Researcher: The target is cell division protein SepF from Fusobacteriaceae: MNFDIVFLKPEKFEECMSIVEHIKKERIVHINLSKLDAKNSQRVLDFVSGAVYIQEAQIIQPGEQVFCSVPKGKSYFMDGKEKALKGDTELIDLRYDEEEEIKPKFG

The starting binder is a nanobody, numbered sequentially along its chain: EVQLVESGGGLVQPGRSLTLSCAASGSTVRGQLMGWYRQAPGKQRELVAAITPRKIKYADSVKGRFTISRDNAKNSIYLQMNSLRPEDTALYYCARIHRRLLVVLYWGQGTQVTVSS

Predicted structure:
Amino acid sequence: MNFDIVFLKPEKFEECMSIVEHIKKERIVHINLSKLDAKNSQRVLDFVSGAVYIQEAQIIQPGEQVFCSVPKGKSYFMDGKEKALKGDTELIDLRYDEEEEIKPKFG
Amino acid sequence: EVQLVESGGGLVQPGRSLTLSCAASGSTVRGQLMGWYRQAPGKQRELVAAITPRKIKYADSVKGRFTISRDNAKNSIYLQMNSLRPEDTALYYCARIHRRLLVVLYWGQGTQVTVSS
Repeated sequence: MNFDIVFLKPEKFEECMSIVEHIKKERIVHINLSKLDAKNSQRVLDFVSGAVYIQEAQIIQPGEQVFCSVPKGKSYFMDGKEKALKGDTELIDLRYDEEEEIKPKFG
Repeated sequence: EVQLVESGGGLVQPGRSLTLSCAASGSTVRGQLMGWYRQAPGKQRELVAAITPRKIKYADSVKGRFTISRDNAKNSIYLQMNSLRPEDTALYYCARIHRRLLVVLYWGQGTQVTVSS
């Protein structure tokens, strides 16, 4: 069966492979992280970010703890009454900052 | 659990200054992409300033008036707001932003800044 849109609600980090497979297939992927704690939510988004980068997809946030990967070239509309929920293009220059070089000072 | 707690908001006259603080708990601010957003009544939440270890970005509307900073020892970020204008009136939110995706991972509850005569 061929789907254009997938709605996923992972309960553990290991489900991130399924998320990425859908992104690879250029589907619209709606990801609800509400069943994950903060640590695993971060880990899932870290893993997903690689697929988003390679596929040149757009990532948006339609709601709290909810993220959506939109394939390259597809358009979407988001109601202006919500907070800004797409990846902030004004921040692109900050994406790959050099790591802060800090060495401990001992006494 | 990551929590961001803003403080320092208030009512001030135009031309005055305020400093907003955001204390993080549950993870470090060190090395992270952190930011300040604001939302005026009836408007979308918008970026004000963002900071990484080596780079800072300001919205055009606040350049030269606002300064974002980070204090890793206090696990906090700050927003120094000078020359405040009525149009700066908004609820100000601290945010931790996912580095690669540039979406906000965690929001604070917000602190109100009101600039009026």

None of these binders has been made or tested; their structures and binding effects are all predicted.

In the first round, does the variant with Q32R, T52Y and R99E outperform the starting design at binding?

Modeller: Yes, it is predicted to outperform it, and becomes the running best. The start has no reliable docking position, but this variant does. Arg32 in CDR1 rests against target Gln42, and Tyr52 in CDR2 against target Asp97. Glu99 in CDR3 hydrogen-bonds to Gln42, despite the target's like-charged Asp46 nearby. The replacements arrive together, so none earns individual credit.

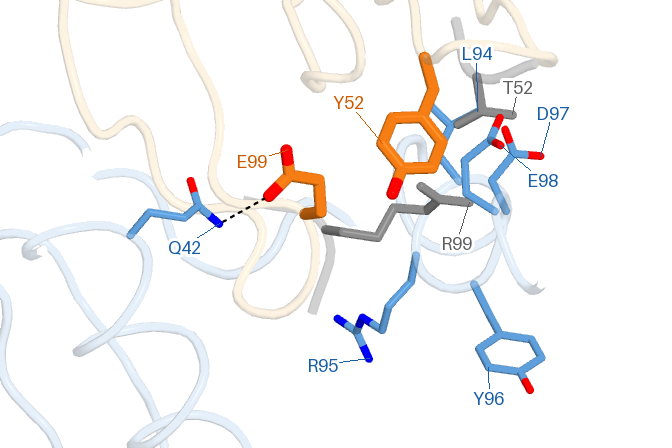
T52Y and R99E near target Gln42 and Asp97, with old side chains gray, new ones orange and target residues blue. In every panel, a dashed line is a polar contact in that particular model; a bond that most other predictions lack is treated as absent in the text.

Researcher: Is L102D bad news for binding?

Modeller: Yes, predicted binding suffers. Leu102 in CDR3 lies against target Gly87, Leu91, Ile92 and Arg95, whereas aspartate meets only Lys86. The binder shifts, and its Lys55 loses a salt bridge to target Asp97. A carboxylate probably suits this largely greasy patch poorly, so leucine stays.

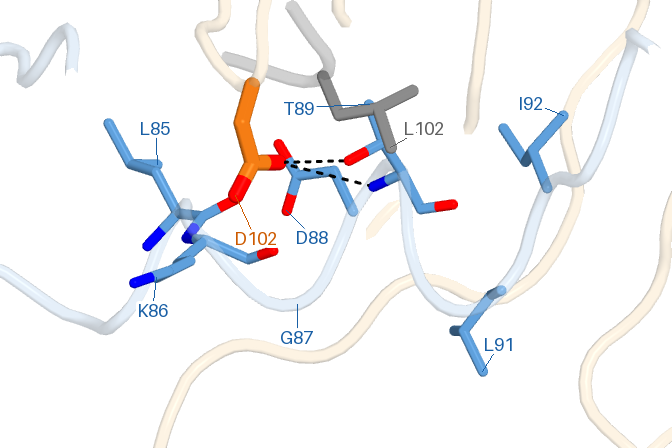
L102D beside target Lys86, Gly87, Leu91 and Ile92.

Researcher: Do E99N, V103F and V104Q make this a weaker binder?

Modeller: Yes, far weaker in the prediction. Beforehand, these CDR3 residues all engage the target: Glu99 bonds to Gln42, Val103 contacts Ile59 and Phe67, and the Val104 backbone bonds to Gln61. The variant cannot be placed reliably. Phenylalanine may crowd the valine's site, though any of the replacements could be responsible.

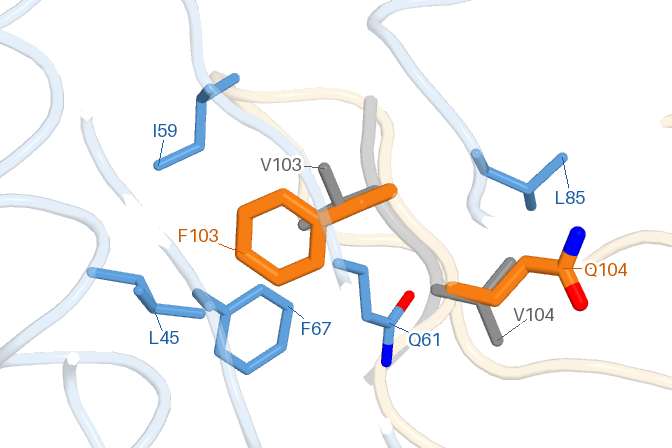
V103F and V104Q laid onto the earlier design's pose, near target Ile59, Gln61 and Phe67.

Researcher: Is R100P worth pursuing for binding?

Modeller: No, it is expected to bind far worse. Arg100 in CDR3 only grazes target Ser49, yet with proline no convincing complex forms. So slight a contact cannot explain that. Proline restricts the backbone and removes its amide hydrogen, which may distort the loop.

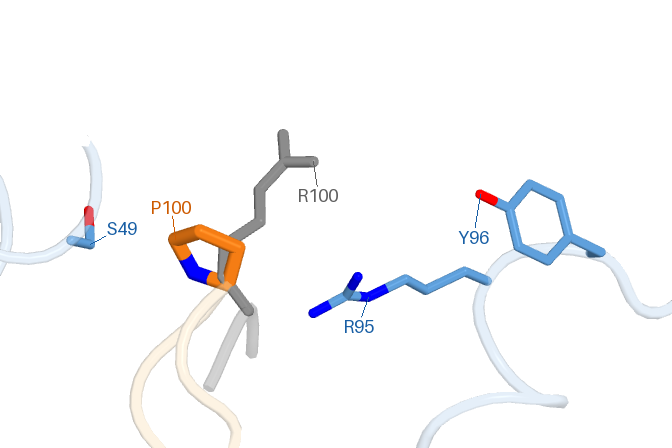
R100P near target Ser49, Arg95 and Tyr96.

Researcher: Does the Y106S variant hold the target more tightly?

Modeller: Seemingly not; its modelled grip loosens. Tyr106 in CDR3 leans on Ala38 in a target helix, while serine makes no lasting contact. Neighbouring binder Leu105 also loses target Leu45, suggesting that the ring helps seat this stretch of loop.

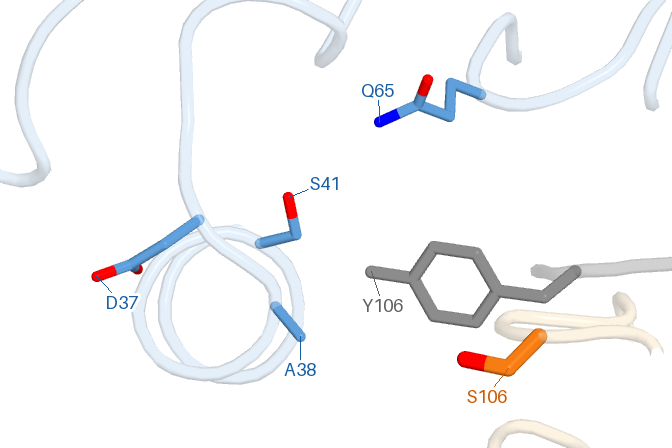
Y106S beside target Asp37, Ala38 and Ser41.

Researcher: Does V104Y outperform the running best at binding?

Modeller: Yes, it is predicted to, and it is carried forward. This CDR3 position keeps its backbone hydrogen bond to target Gln61, while tyrosine adds packing against target Leu85 and a hydrogen bond to Asp88, as a ring tipped with a hydroxyl can. The binder's framework joins in: Tyr37 bonds to target Asp88, Gln44 bonds to the backbone of Ala84, and Glu46 touches Lys86.

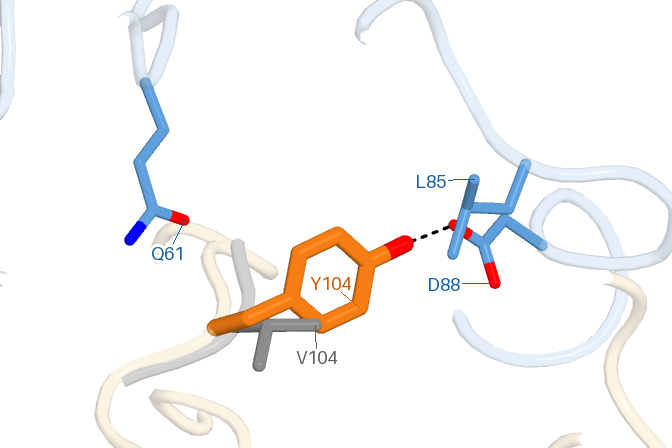
V104Y with target Gln61, Leu85 and Asp88.

Researcher: Frankly, is L101F bad news for binding?

Modeller: Yes, computed binding suffers badly. Leu101 in CDR3 nestles among the target's helical Leu45, Ser49 and Val52 and its strand residue Ile59. With phenylalanine, the binder has no dependable placement. Both side chains are hydrophobic, so the likely problem is the larger, flat ring.

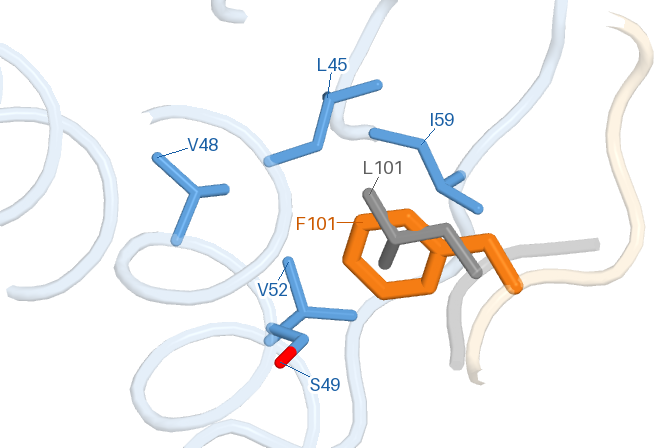
L101F among target Leu45, Ser49, Val52 and Ile59.

Researcher: Do R100L and L105M make this a weaker binder?

Modeller: No, a stronger one by prediction, and both CDR3 replacements enter the running best. Leu100 still touches target Ser49, though it gives up the hydrogen bonds that Arg100 by now makes with target Arg95. Met105 retains leucine's contact with target Leu45 and adds Ser41 and Gln42. Its flexible chain may follow the helix better, but this round cannot separate the two effects.

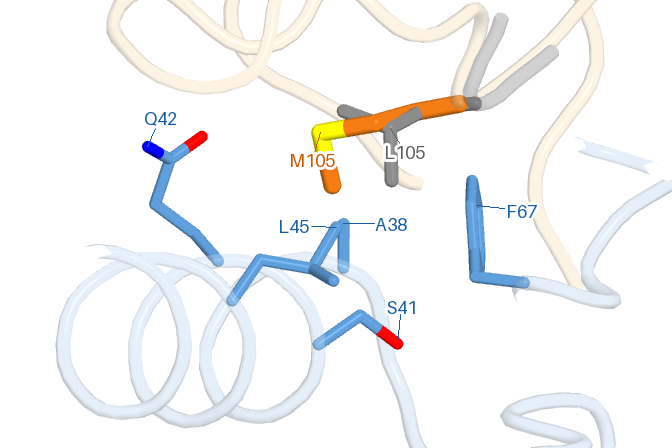
L105M beside target Ser41, Gln42 and Leu45.

Researcher: Is the variant with A50D, Y52H and L101I worth pursuing?

Modeller: No, its predicted binding is far worse. In CDR2, Ala50 brushes target Leu91 while aspartate finds no stable partner, and His52 keeps target Leu94 but loses tyrosine's contact with Arg95. Ile101 no longer reaches target Val52. The binder moves, parting its Lys57 from target Leu94 and breaking its Tyr104 bond to Asp88. The blame cannot be divided.

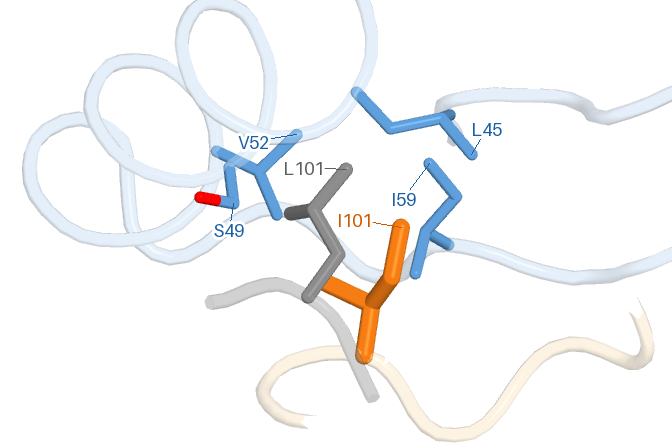
L101I among target Leu45, Ser49, Val52 and Ile59.

Researcher: Does E99D give a tighter hold on the target?

Modeller: Seemingly not; the modelled grip loosens sharply. Aspartate loses Glu99's hydrogen bond to target Gln42 but remains near the negative Asp46. Being a carbon shorter, it apparently keeps the repulsion without the compensation. In the framework, Leu47 gains contact with target Glu90 and Val2 loses target Ala38.

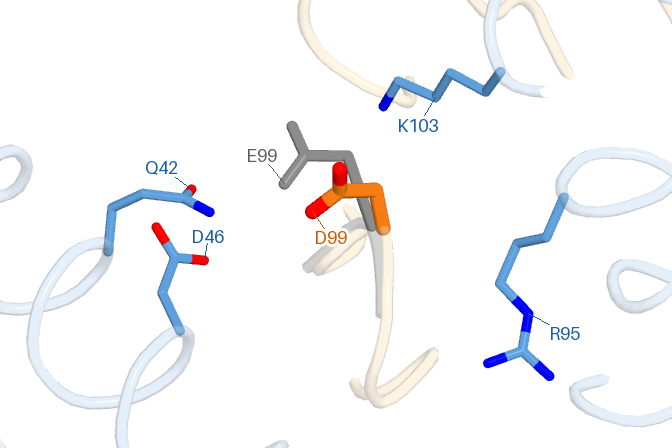
E99D near target Gln42 and Asp46.

Researcher: Does K55I outperform the running best?

Modeller: No, they are predicted to bind alike, so Lys55 stays in CDR2. Isoleucine preserves the contact with target Leu94 but cannot form the salt bridge to Asp97. Binder Lys57 leaves Leu94 and takes over that bridge, which may cancel the loss. Binder Tyr37 and Ile97 also gain packing against target Asp88 and Ile92, respectively.

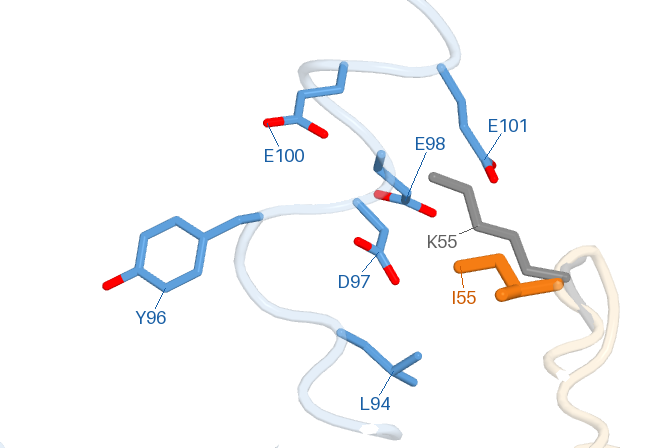
K55I beside target Leu94 and Asp97.

Researcher: Are R96Y, L101F and V103Y together bad news for binding?

Modeller: Yes, predicted binding suffers greatly. In the running best's CDR3, Arg96 hydrogen-bonds to target Gln42, while Leu101 and Val103 cover the hydrophobic surface around target Ile59. With aromatics at these positions, no credible docking emerges. L101F has that effect alone in an earlier round, so we learn little about the other two.

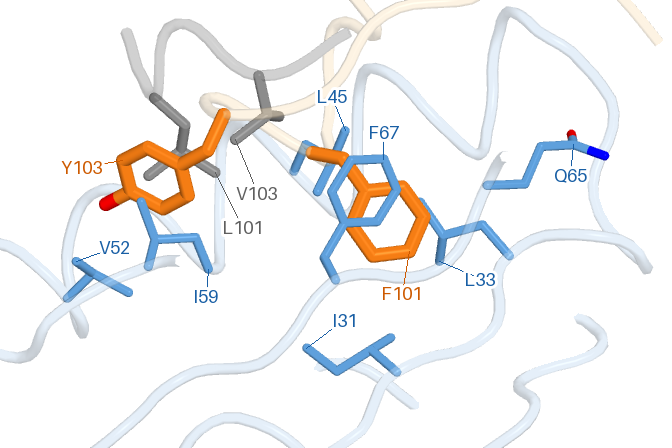
V103Y and L101F overlaid on the earlier design's pose, near target Leu45, Val52, Ile59 and Phe67.

Researcher: Do L100P and Y104V weaken the binder?

Modeller: Yes, it is computed to be far weaker. Pro100 still meets target Ser49, and Val104 keeps the backbone bond to target Gln61, but tyrosine's contacts with Leu85 and Asp88 vanish. The binder repositions, its Lys55 leaving target Leu94 and its Glu99 leaving Gln42 and Asp46. Earlier rounds suggest that both replacements contribute.

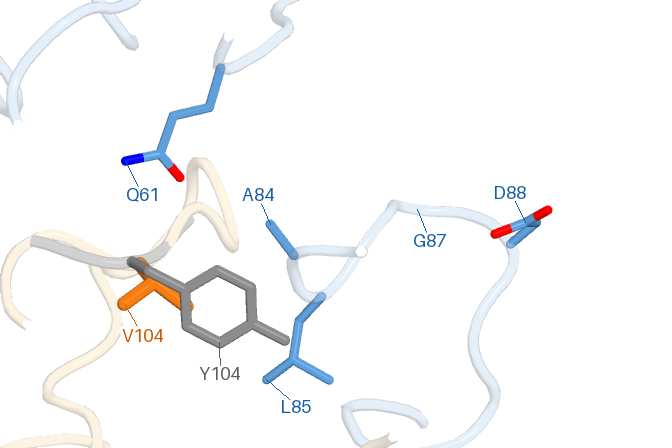
Y104V with target Gln61, Leu85 and Asp88.

Researcher: Is V103I with Y104V worth pursuing?

Modeller: No, it is expected to bind worse. Ile103 touches target Ile59 and Phe67 just as valine does. Val104 again gives up target Leu85 and Asp88, and binder Tyr106 loses target Ala38. The missing Tyr104 ring is the likelier cause, although isoleucine's own effect is unknown.

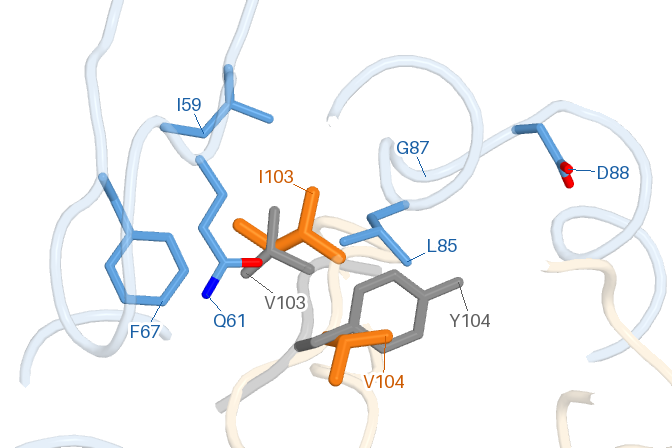
Y104V and V103I near target Ile59, Phe67, Leu85 and Asp88.

Researcher: Does the variant with Y52D, K57Y and L100P hold on more tightly?

Modeller: Seemingly not; its predicted grip is much looser. Asp52 loses tyrosine's contacts with target Leu94 and Arg95, while Tyr57 in CDR2 keeps Leu94 and adds Asp93. Pro100 stays by target Ser49. The binder shifts, bringing its Tyr106 and Trp107 to target Gln65 and Glu64, but its Glu99 and Tyr104 lose their bonds to Gln42 and Asp88. Proline is again a suspect, though not isolated here.

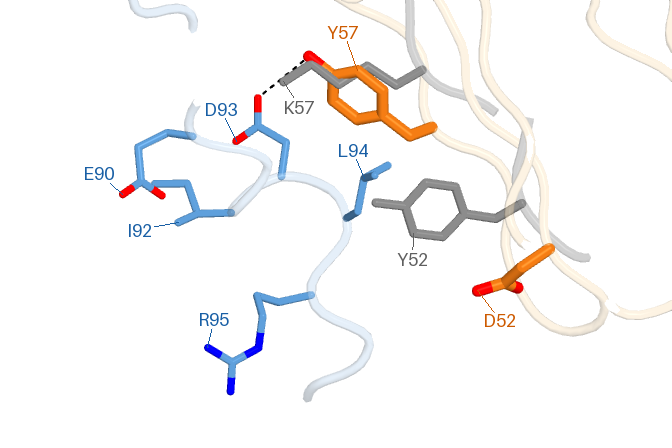
K57Y and Y52D beside target Asp93, Leu94 and Arg95.

Researcher: Does K55R with M105Y outperform the running best?

Modeller: No, it is predicted to underperform by a wide margin. Arg55 touches target Leu94 and Asp97 but lacks lysine's salt bridge. Tyr105 keeps target Leu45, reaches Phe67 and bonds to Gln42, giving up methionine's packing along Ser41 and Gln42. Since position 55 tolerates isoleucine, the rigid ring at 105 may be the problem, but the contacts do not explain so large a drop.

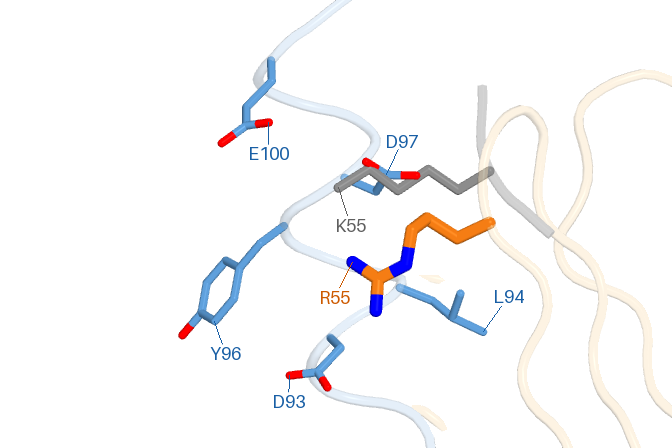
K55R near target Leu94 and Asp97.

Researcher: Are S27F, H98T and V103W bad news for binding?

Modeller: Yes, modelled binding suffers severely, and no trustworthy complex remains. Ser27 in CDR1 only skims target Ala38, but His98 in CDR3 hydrogen-bonds to target Gln42 and Asp46 and rests on Leu45. Threonine may be unable to span that network, and tryptophan may overfill Val103's place against target Ile59 and Phe67. The effects cannot be separated.

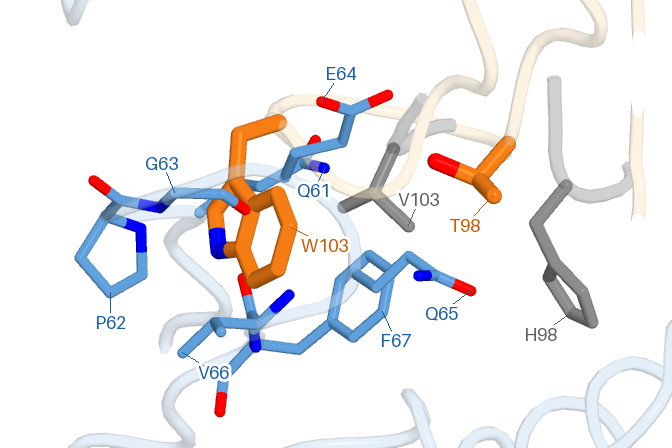
V103W and H98T superimposed on the earlier design's pose, with target Gln61, Gln65 and Phe67.

Researcher: Does Y52Q make this a weaker binder?

Modeller: No, predicted binding is about unchanged, and Tyr52 stays. Glutamine retains target Leu94 while losing Arg95, so the ring seems dispensable. Binder Val2 also leaves target Ala38, and Tyr104 loses its hydrogen bond to target Asp88, suggesting that neither contact is essential.

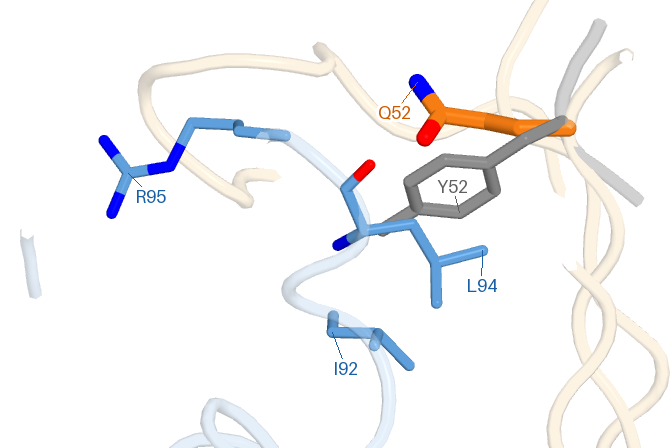
Y52Q beside target Ile92, Leu94 and Arg95.

Researcher: Is R32K worth pursuing for binding?

Modeller: No, it is computed to bind far worse. Lysine keeps the charge but loses Arg32's contact with target Gln42, and binder His98 loses its bond to that same residue. New packing of binder Tyr37 against target Asp88 does not make up for it. Arginine's longer reach and flat tip may help organize the site around Gln42.

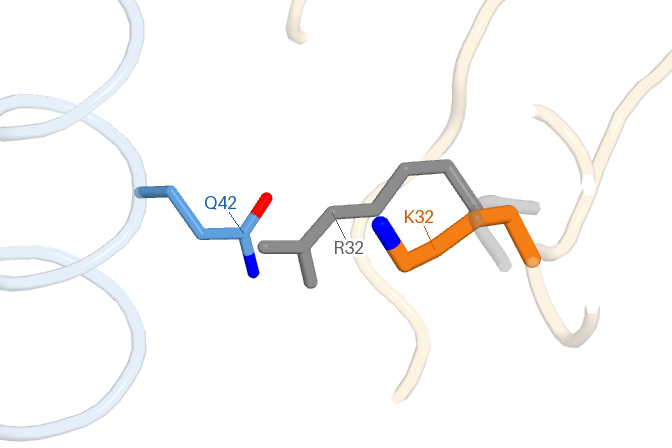
R32K near target Gln42.

Researcher: Which design comes out best overall?

Modeller: The one carrying Q32R, T52Y, R99E, R100L, V104Y and L105M. It is predicted to bind far better than the start, with moderate confidence in its interface. Its sequence is: EVQLVESGGGLVQPGRSLTLSCAASGSTVRGRLMGWYRQAPGKQRELVAAIYPRKIKYADSVKGRFTISRDNAKNSIYLQMNSLRPEDTALYYCARIHELLLVYMYWGQGTQVTVSS

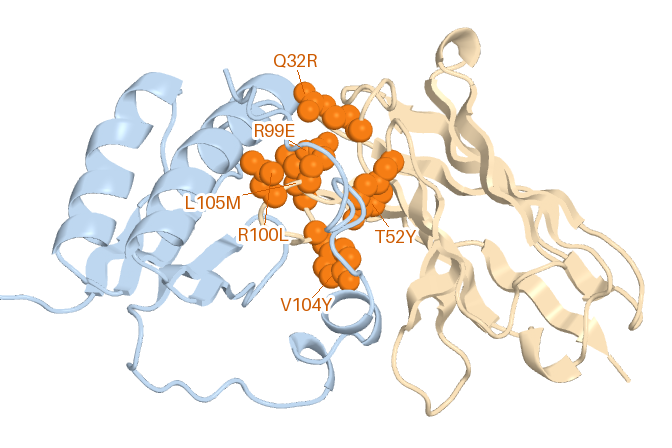
The whole final complex, with the target pale blue, the binder pale orange and side chains that differ from the start as orange spheres.

Researcher: What does this target want from a binder?

Modeller: The predictions favor a CDR3 that fits non-aromatic, hydrophobic side chains against the target's helix and strands: Leu101 among Leu45, Val52 and Ile59, Val103 on Ile59 and Phe67, and Met105 along Ser41, Gln42 and Leu45. Around target Gln42 they favor a polar cluster of binder Arg32, Arg96, His98 and Glu99, where reach seems to matter beyond charge. Tyrosines suit binder positions 104 and 106, facing target Leu85 and Ala38. CDR2 covers target Leu94 and is more forgiving, accepting glutamine at 52 or isoleucine at 55.

On the binder, they disfavor shortening Arg32 or Glu99, proline at 100, phenylalanine at 101, aspartate at 102 and serine at 106. Aromatics at 103 and 105 also look risky, though that evidence comes only from combined replacements.